# Reshaping a nanobody against ribosomal protein uS17c

The target is small ribosomal subunit protein uS17c from a flowering plant, or possibly one domain of it: MKPVIGMVVSNKMQKSVVVAVDHLFHHKLYNRYVKRTSKFMAHDENNECNIGDRVRLDPSRPLSKRKHWVVAEILKKARIYVPPSAKSSESSTNA

The starting binder is a 113-residue nanobody: QVQLQESGGGLVQPGGSLRLSCAASGTFEDNSELGWYRQAPGKERELVASIYMYDDIDYAESVEGRFTISRDNVKNTLYLQMNSLKPEDTAMYYCRDELYNSWGQGTQVTVSS

Predicted structure:
């Protein structure tokens, strides 16, 4: 199996995430590419992934029936609203 | 697994422009993320720009507005257009295929009068 890159769509489980992986698919009818999405369950040992993060998944030994992937690297963190207290070191400094 | 070869580096005056190319020995995966990194002497390698698939682009703050990343899926080539170059941009520039964690050998960019 080869690695894949996708976006985290669920992180509700301990040490596990669901990742949506997009592929381009050649559409023969109009000789153009169509995006197809698959979902994989992957191991996130440190619970570092958030919904919207882009991650590389490396294949691994089966960790469970559905979990054959590990999160190898978080390539890009989600762009989400960052409240002033969460974004600012000022809030961390005051705490 | 692809082999990557950078080209287009060189010596340029401040304010000048260069276009880097990264040619692959095979086809980039459609699912891949491709990136340009740089390393100045005595510093850590840093991300300069990345492109996911064909439309999800990110730039380092220090180069935003001056550099443009692009990929050509027909030629399987990654580009970095560098405008308004500064001496601080002097570094060895590397192409990376994030999917396979593959690196090119690098191309030197030197910005000096």
């Amino acid at each position: 199996m080869k690695p894949v890159i996708g976006m985290v769509v669920s992180n509700k489980m301990q040490k596990s995430v669901v990742v949506a992986v997009d592929h381009l698919f050649h559409h023969k009818l109009y000789n153009r590419y169509v995006k197809r999405t698959s979902k994989f369950m992957a191991h996130d040992e440190n619970n570092e992934c958030n919904i919207g993060d882009r991650v590389r998944l490396d294949p691994s030994r089966p960790l469970s029936k559905r979990k054959h992937w590990v999160v190898a690297e978080i390539l890009k963190k989600a762009r989400i609203y960052v409240p002033p207290s969460a974004k600012s070191s000022e809030s961390s400094t005051n705490a | 697994q692809v082999q990557l070869q950078e080209s287009g580096g060189g010596l340029v005056q401040p304010g000048g422009s260069l276009r880097l190319s990264c040619a692959a020995s095979g086809t980039f995966e459609d699912n891949s993320e491709l990136g340009w990194y740089r390393q100045a002497p005595g510093k850590e390698r840093e991300l300069v720009a990345s492109i996911y698939m064909y439309d999800d682009i990110d730039y380092a703050e220090s180069v935003e507005g001056r550099f443009t990343i692009s990929r050509d899926n027909v030629k399987n080539t990654l580009y970095l257009q560098m405008n308004s170059l500064k001496p601080e941009d002097t570094a060895m520039y590397y192409c990376r295929d994030e999917l396979y964690n593959s690196w090119g050998q690098g191309t030197q960019v030197t910005v000096s009068s």

Residues are numbered sequentially along each chain, without an antibody numbering scheme. Every structure and outcome here is a computed prediction, with no affinity measurement behind it.

The site lies mostly on the target's strands. It offers the nonpolar side chains of Val4, Ile5, Leu24 and Leu75 among the charges of Asp22, Arg54, Arg56, Glu73 and Lys76, while loops add Pro3 and Arg79. The nanobody meets it with all three binding loops, CDR1, CDR2 and CDR3. Each mutant is made from, and compared with, the best design so far, initially the starting binder.

## Y52I

How does Y52I change binding? It erodes predicted binding severely. In CDR2, Tyr52 hydrogen-bonds to the backbone of target Ile5 and lies against Ile5 and Arg54. With isoleucine, the binder cannot be placed reliably, which suggests that the ring, the hydroxyl or both help anchor it. Tyr52 stays.

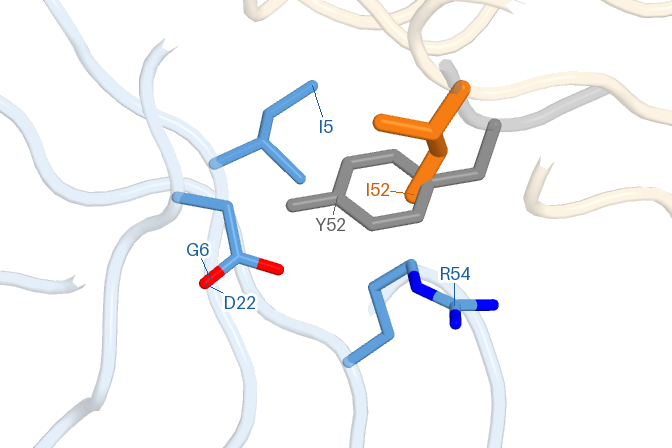
Y52I beside target Ile5, Gly6, Asp22 and Arg54, with the old side chain gray, the new one orange and target residues blue. Throughout, dashed lines are the polar contacts of just the one model drawn; the description keeps to bonds found in a majority of the models.

## Y52I, R96D and L99F

What do Y52I, R96D and L99F together do to affinity? They reduce it sharply in the prediction, and are dropped. In CDR3, Arg96 forms a salt bridge with target Glu73 despite the nearby positive charge of target Arg56, and Leu99 covers target Pro3, Val4 and Ile5. The mutant has no dependable docked position. Since Y52I alone has that effect, we learn little about the other changes.

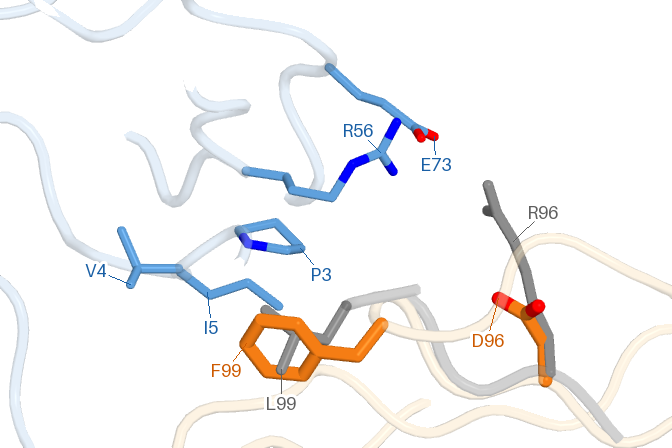
L99F and R96D, laid onto the earlier design's pose, with target Pro3, Val4, Ile5, Arg56 and Glu73.

## S32G and M53L

Does the mutant with S32G and M53L bind more tightly? Yes, it is predicted to, and both changes carry forward. Binder position 32 only grazes target Ile5, as serine or glycine. Met53 touches target Asp22 and Leu24, whereas Leu53 here touches just Leu24. The binder's Asn31 shifts its hydrogen bonding from the backbone of target Ile5 and Asp22 to that of Leu24. Glycine may let CDR1 settle differently, but the contacts do not clearly explain the gain.

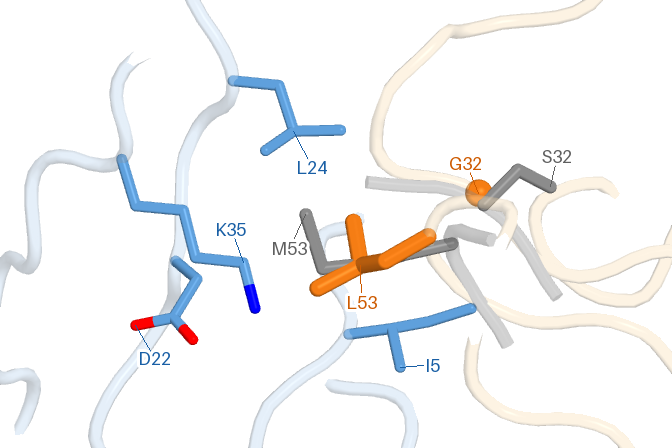
M53L and S32G with target Ile5, Asp22, Leu24 and Lys35.

## E98M

Does E98M favour binding or disfavour it? It favours predicted binding, and joins the best design so far. Glu98 in CDR3 holds a negative charge close to target Glu73. Methionine keeps the backbone hydrogen bond to target Arg56 and rests against Leu75. The likely benefit is relief from repulsion, along with a nonpolar partner for that leucine.

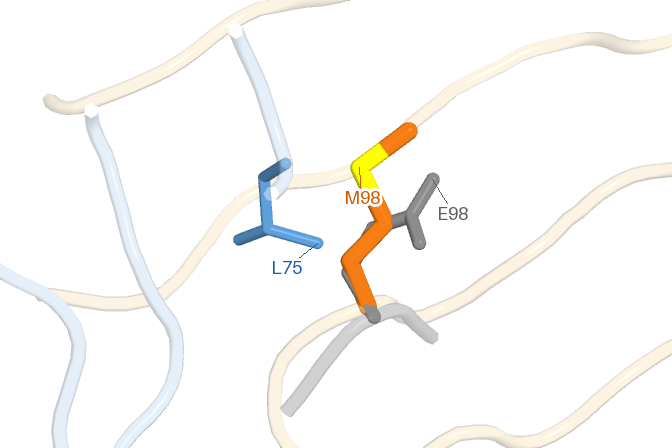
E98M beside target Leu75.

## N31Y, E33F and L99M

How do N31Y, E33F and L99M alter binding? They erode it in the model, so none is kept. Asn31 hydrogen-bonds to target His23 and the Leu24 backbone, while the bulkier tyrosine bonds to Lys2 instead. Phe33 exchanges a salt bridge with target Arg54 for contact with Ile5. Met99 reaches target Pro3 but loses Val4 and Ile5. Any of these losses could be responsible.

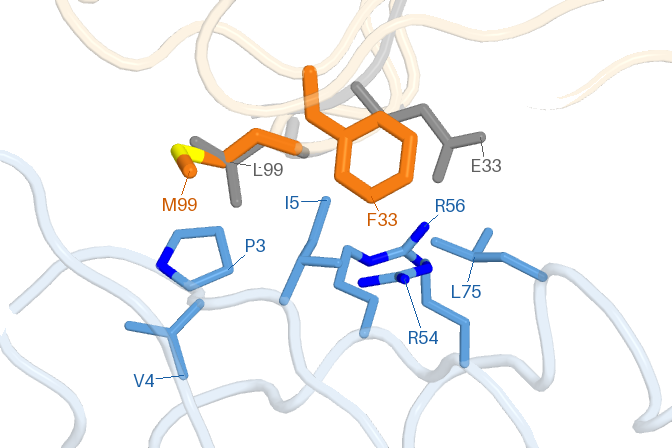
L99M and E33F with target Pro3, Val4, Ile5, Arg54, Arg56 and Leu75.

## E29S, E33Y and Y54V

What do E29S, E33Y and Y54V do to affinity? They raise predicted affinity, and all three carry forward. The binder gives up salt bridges from Glu29 to target Lys2 and from Glu33 and Asp58 to target Arg54. In return, its new Tyr33 lies across target Ile5, Arg54 and Leu75, while Val54 preserves contact with Leu24.

Nearby, binder Asp30 gains a backbone-to-backbone hydrogen bond with target Leu24, and binder Asn31 regains the Ile5 backbone. Broad ring contact and backbone pairing may outweigh the lost salt bridges, though no change is tested alone.

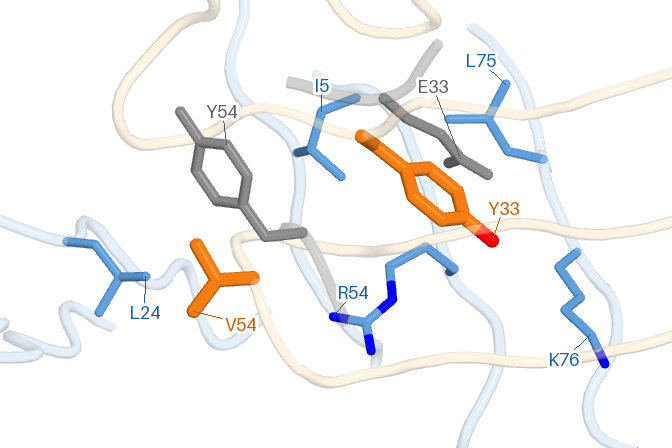
E33Y and Y54V with target Ile5, Leu24, Arg54, Leu75 and Lys76.

## L53K, Y59V and L99R

Is binding tighter with L53K, Y59V and L99R? No, it is predicted to be far weaker, and the changes are discarded. Beforehand, Leu53 meets target Asp22 and Leu24, Tyr59 makes a backbone hydrogen bond to target Arg79, and Leu99 covers target Pro3 to Ile5. Afterwards, no trustworthy complex emerges. Putting charges where leucines meet nonpolar surface is a plausible cause, although Y59V may contribute.

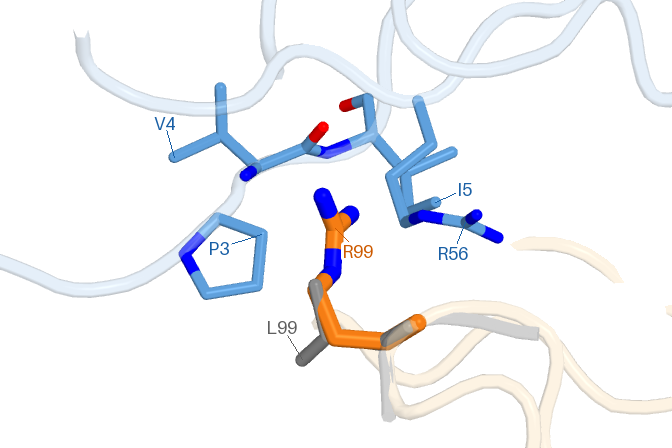
L99R, laid onto the earlier design's pose, with target Pro3, Val4, Ile5 and Arg56.

## L53M and Y59S

Do L53M and Y59S favour binding or disfavour it? They disfavour it in the prediction, and neither stays. Met53 touches target Asp22 and Leu24 just as leucine does, but Ser59 loses the backbone hydrogen bond to target Arg79. Binder Asp30 and Asn31 also lose their bonds to the backbone of target Leu24 and Ile5, with Asn31 moving to Leu24. The effects appear to spread beyond the changed loop.

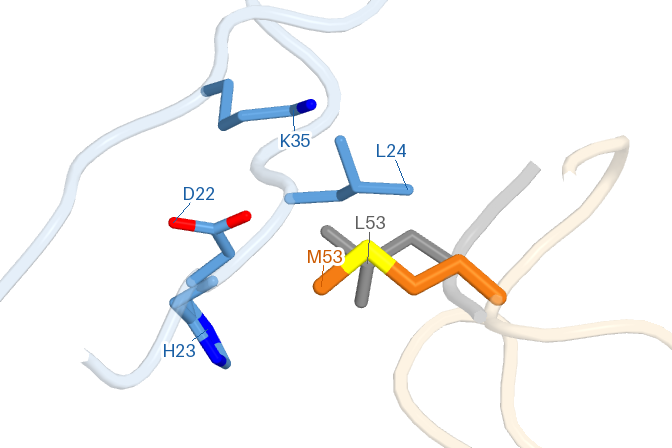
L53M with target Asp22, His23, Leu24 and Lys35.

## N31D and R96F

How do N31D and R96F change binding? They greatly erode predicted binding, and are set aside. Asn31 hydrogen-bonds to the backbone of target Ile5 and Asp22, and Arg96 pairs with target Glu73. The mutant cannot be docked with confidence. Aspartate lacks asparagine's hydrogen-bond donor and phenylalanine cannot form a salt bridge, so either could be at fault.

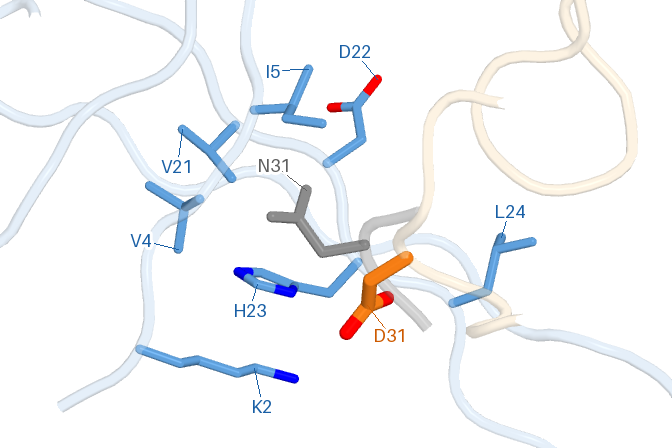
N31D with target residues including Ile5, Asp22, His23 and Leu24.

## Y100H

What does Y100H do to affinity? It leaves predicted affinity about the same, so Tyr100 remains. At this stage neither tyrosine nor histidine at this CDR3 position keeps a lasting contact with the target, which probably explains the indifference. Binder Asn101 gains contact with target Arg56, to no evident benefit.

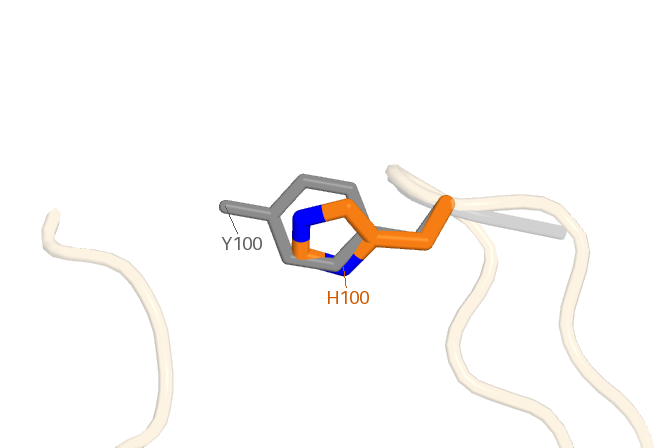
Y100H, with no target residue close enough to be drawn.

## D30E, N31S and V54I

Does the mutant with D30E, N31S and V54I bind more tightly than the best design so far? No, modelled binding is much weaker, and it is dropped. Glu30 leaves target His23 and the Leu24 backbone for the target's own Tyr33. Ser31 bonds to the backbone of target Leu24 in place of Ile5 and Asp22, and binder Tyr52 loses Asp22 too. Ile54 still meets target Leu24, so suspicion falls mainly on the CDR1 changes, conservative as they look.

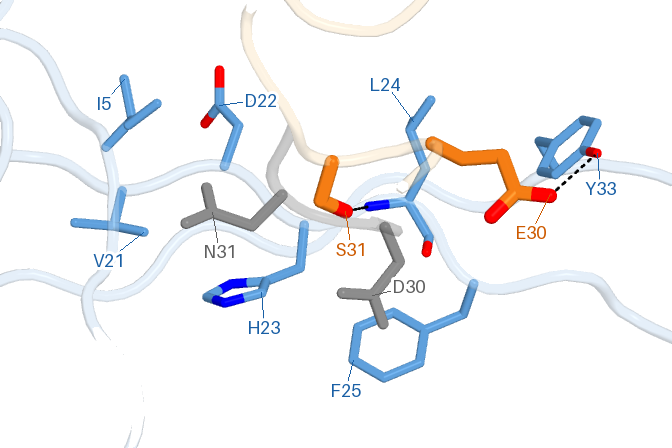
N31S and D30E with target residues including Ile5, Asp22, His23, Leu24 and Tyr33.

## Y59F and R96Q

Do Y59F and R96Q favour binding or disfavour it? They strongly disfavour predicted binding, and are not kept. Phe59 loses the backbone hydrogen bond to target Arg79. Gln96 escapes the like charge of target Arg56 but forfeits the Glu73 salt bridge, and binder Met98 lets go of target Arg56 and Leu75. Arg96 may therefore help hold CDR3 in place, though its effect is not isolated.

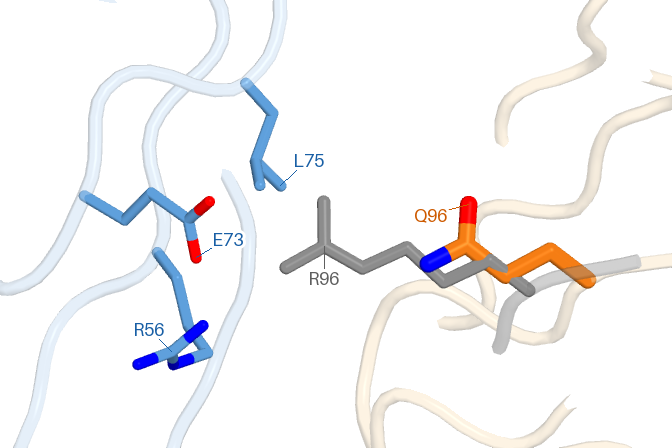
R96Q with target Arg56, Glu73 and Leu75.

## D30S, Y52L and L99V

How do D30S, Y52L and L99V affect binding? They erode computed binding, so the best design so far stands. Ser30 trades target His23 and Leu24 for target Tyr33. Leu52 still touches target Ile5 and Arg54 but lacks tyrosine's hydrogen bonds to the Ile5 and Asp22 backbone, which binder Asn31 also loses. The shorter Val99 misses target Val4. These smaller side chains seem to preserve only part of the fit.

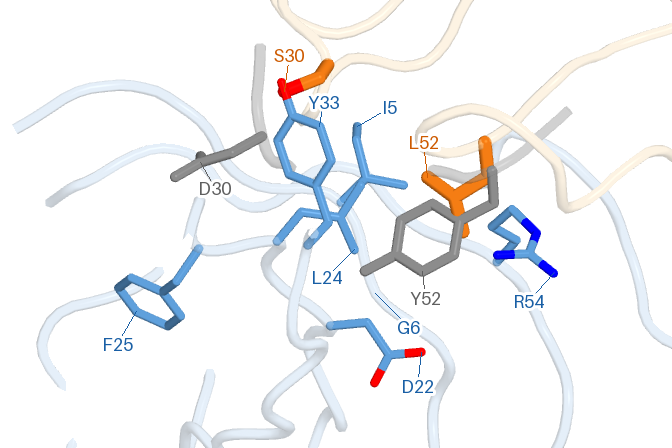
Y52L and D30S with target residues including Ile5, Asp22, Leu24, Tyr33 and Arg54.

## Y52W, D58E and Y59H

What happens to affinity with Y52W, D58E and Y59H? It is predicted to fall steeply, and the mutant is rejected. Trp52 spreads over target Ile5, Gly6, Asp22 and Arg54, but without tyrosine's hydrogen bonds. Glu58 adds a salt bridge to the existing contact with target Lys76. His59 only brushes target Arg79, and the binder's framework Glu64 loses its salt bridge to that arginine. The new contacts apparently cannot repay the lost bonds.

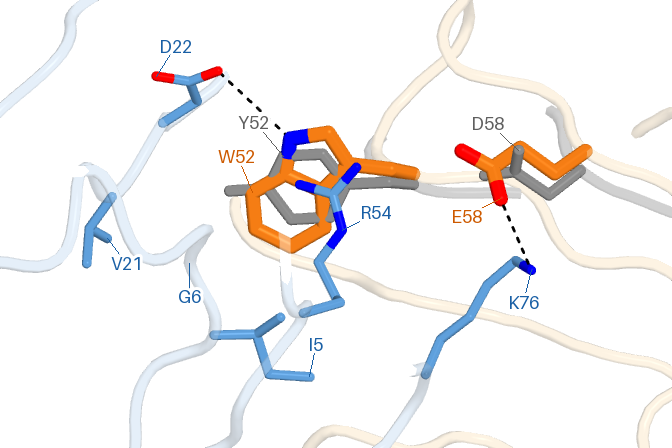
Y52W and D58E with target Ile5, Gly6, Val21, Asp22, Arg54 and Lys76.

## L53D and Y59H

Do L53D and Y59H make the binder hold more tightly? No, expected binding is far weaker, and both are dropped. Asp53 loses leucine's contacts with target Asp22 and Leu24, plausibly because a carboxylate repels the first and suits the second poorly. His59 loses the bond to target Arg79, and CDR1 loses hydrogen bonds to the backbone of target Leu24 and Ile5.

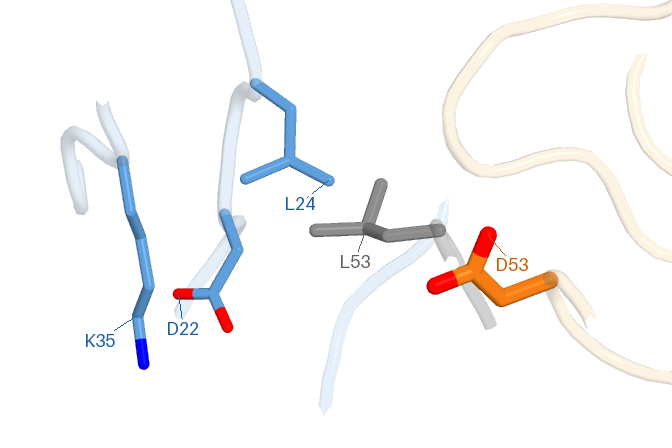
L53D with target Asp22, Leu24 and Lys35.

## D30M, V54W and M98I

Do D30M, V54W and M98I favour binding or disfavour it? They disfavour it heavily in the model, and none carries forward. Met30 touches target Leu24, Phe25 and Tyr33 but gives up the backbone pairing with Leu24. Trp54 merely skims target Leu24, where valine sits closely. Ile98 keeps target Leu75 but loses the backbone bond to Arg56. The added bulk may displace the loops, as binder Asn31 again leaves target Ile5 and Asp22.

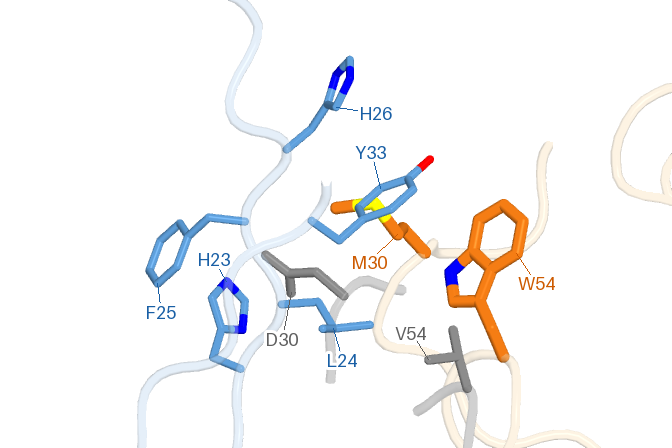
D30M and V54W with target His23, Leu24, Phe25, His26 and Tyr33.

## The final design

The best design overall carries E29S, S32G, E33Y, M53L, Y54V and E98M. It is predicted to bind far better than the start, through a confidently modelled interface.

Its sequence is: QVQLQESGGGLVQPGGSLRLSCAASGTFSDNGYLGWYRQAPGKERELVASIYLVDDIDYAESVEGRFTISRDNVKNTLYLQMNSLKPEDTAMYYCRDMLYNSWGQGTQVTVSS

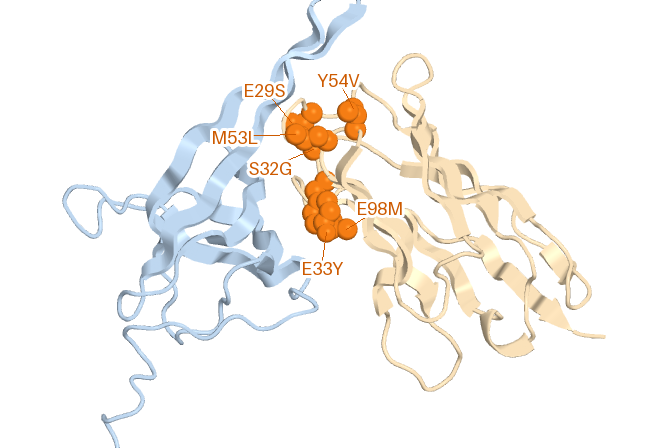
The whole final complex, with the target pale blue, the binder pale orange and side chains that differ from the start as orange spheres.

## What this target wants

The predictions favour a binder that hydrogen-bonds to the target's backbone: Asp30 to target Leu24, and Asn31 and Tyr52 to target Ile5 and Asp22. Tyr52 has the most direct support, since Y52I alone is very damaging. Most other preferences are inferred from changes made together.

Around those bonds, they favour uncharged side chains fitted to the nonpolar patches. These are tyrosine at binder position 33 over target Ile5, Arg54 and Leu75, leucine at 53 and valine at 54 against target Leu24, methionine at 98 against target Leu75, and leucine at 99 over target Pro3 to Ile5.

The favoured design also pairs binder Arg96 with target Glu73, and binder Tyr59 and Glu64 with target Arg79. Every mutant replacing Arg96 or Tyr59 fares worse, though always alongside other changes. Binder Asp56 pairs with target Arg54 but is never varied, while position 100 tolerates histidine.

The predictions argue against a negative charge at binder position 98 and, less directly, against charges at 53 or 99 and replacements at 30 or 31. Above all, they discourage giving up backbone hydrogen bonds for extra bulk or a new salt bridge.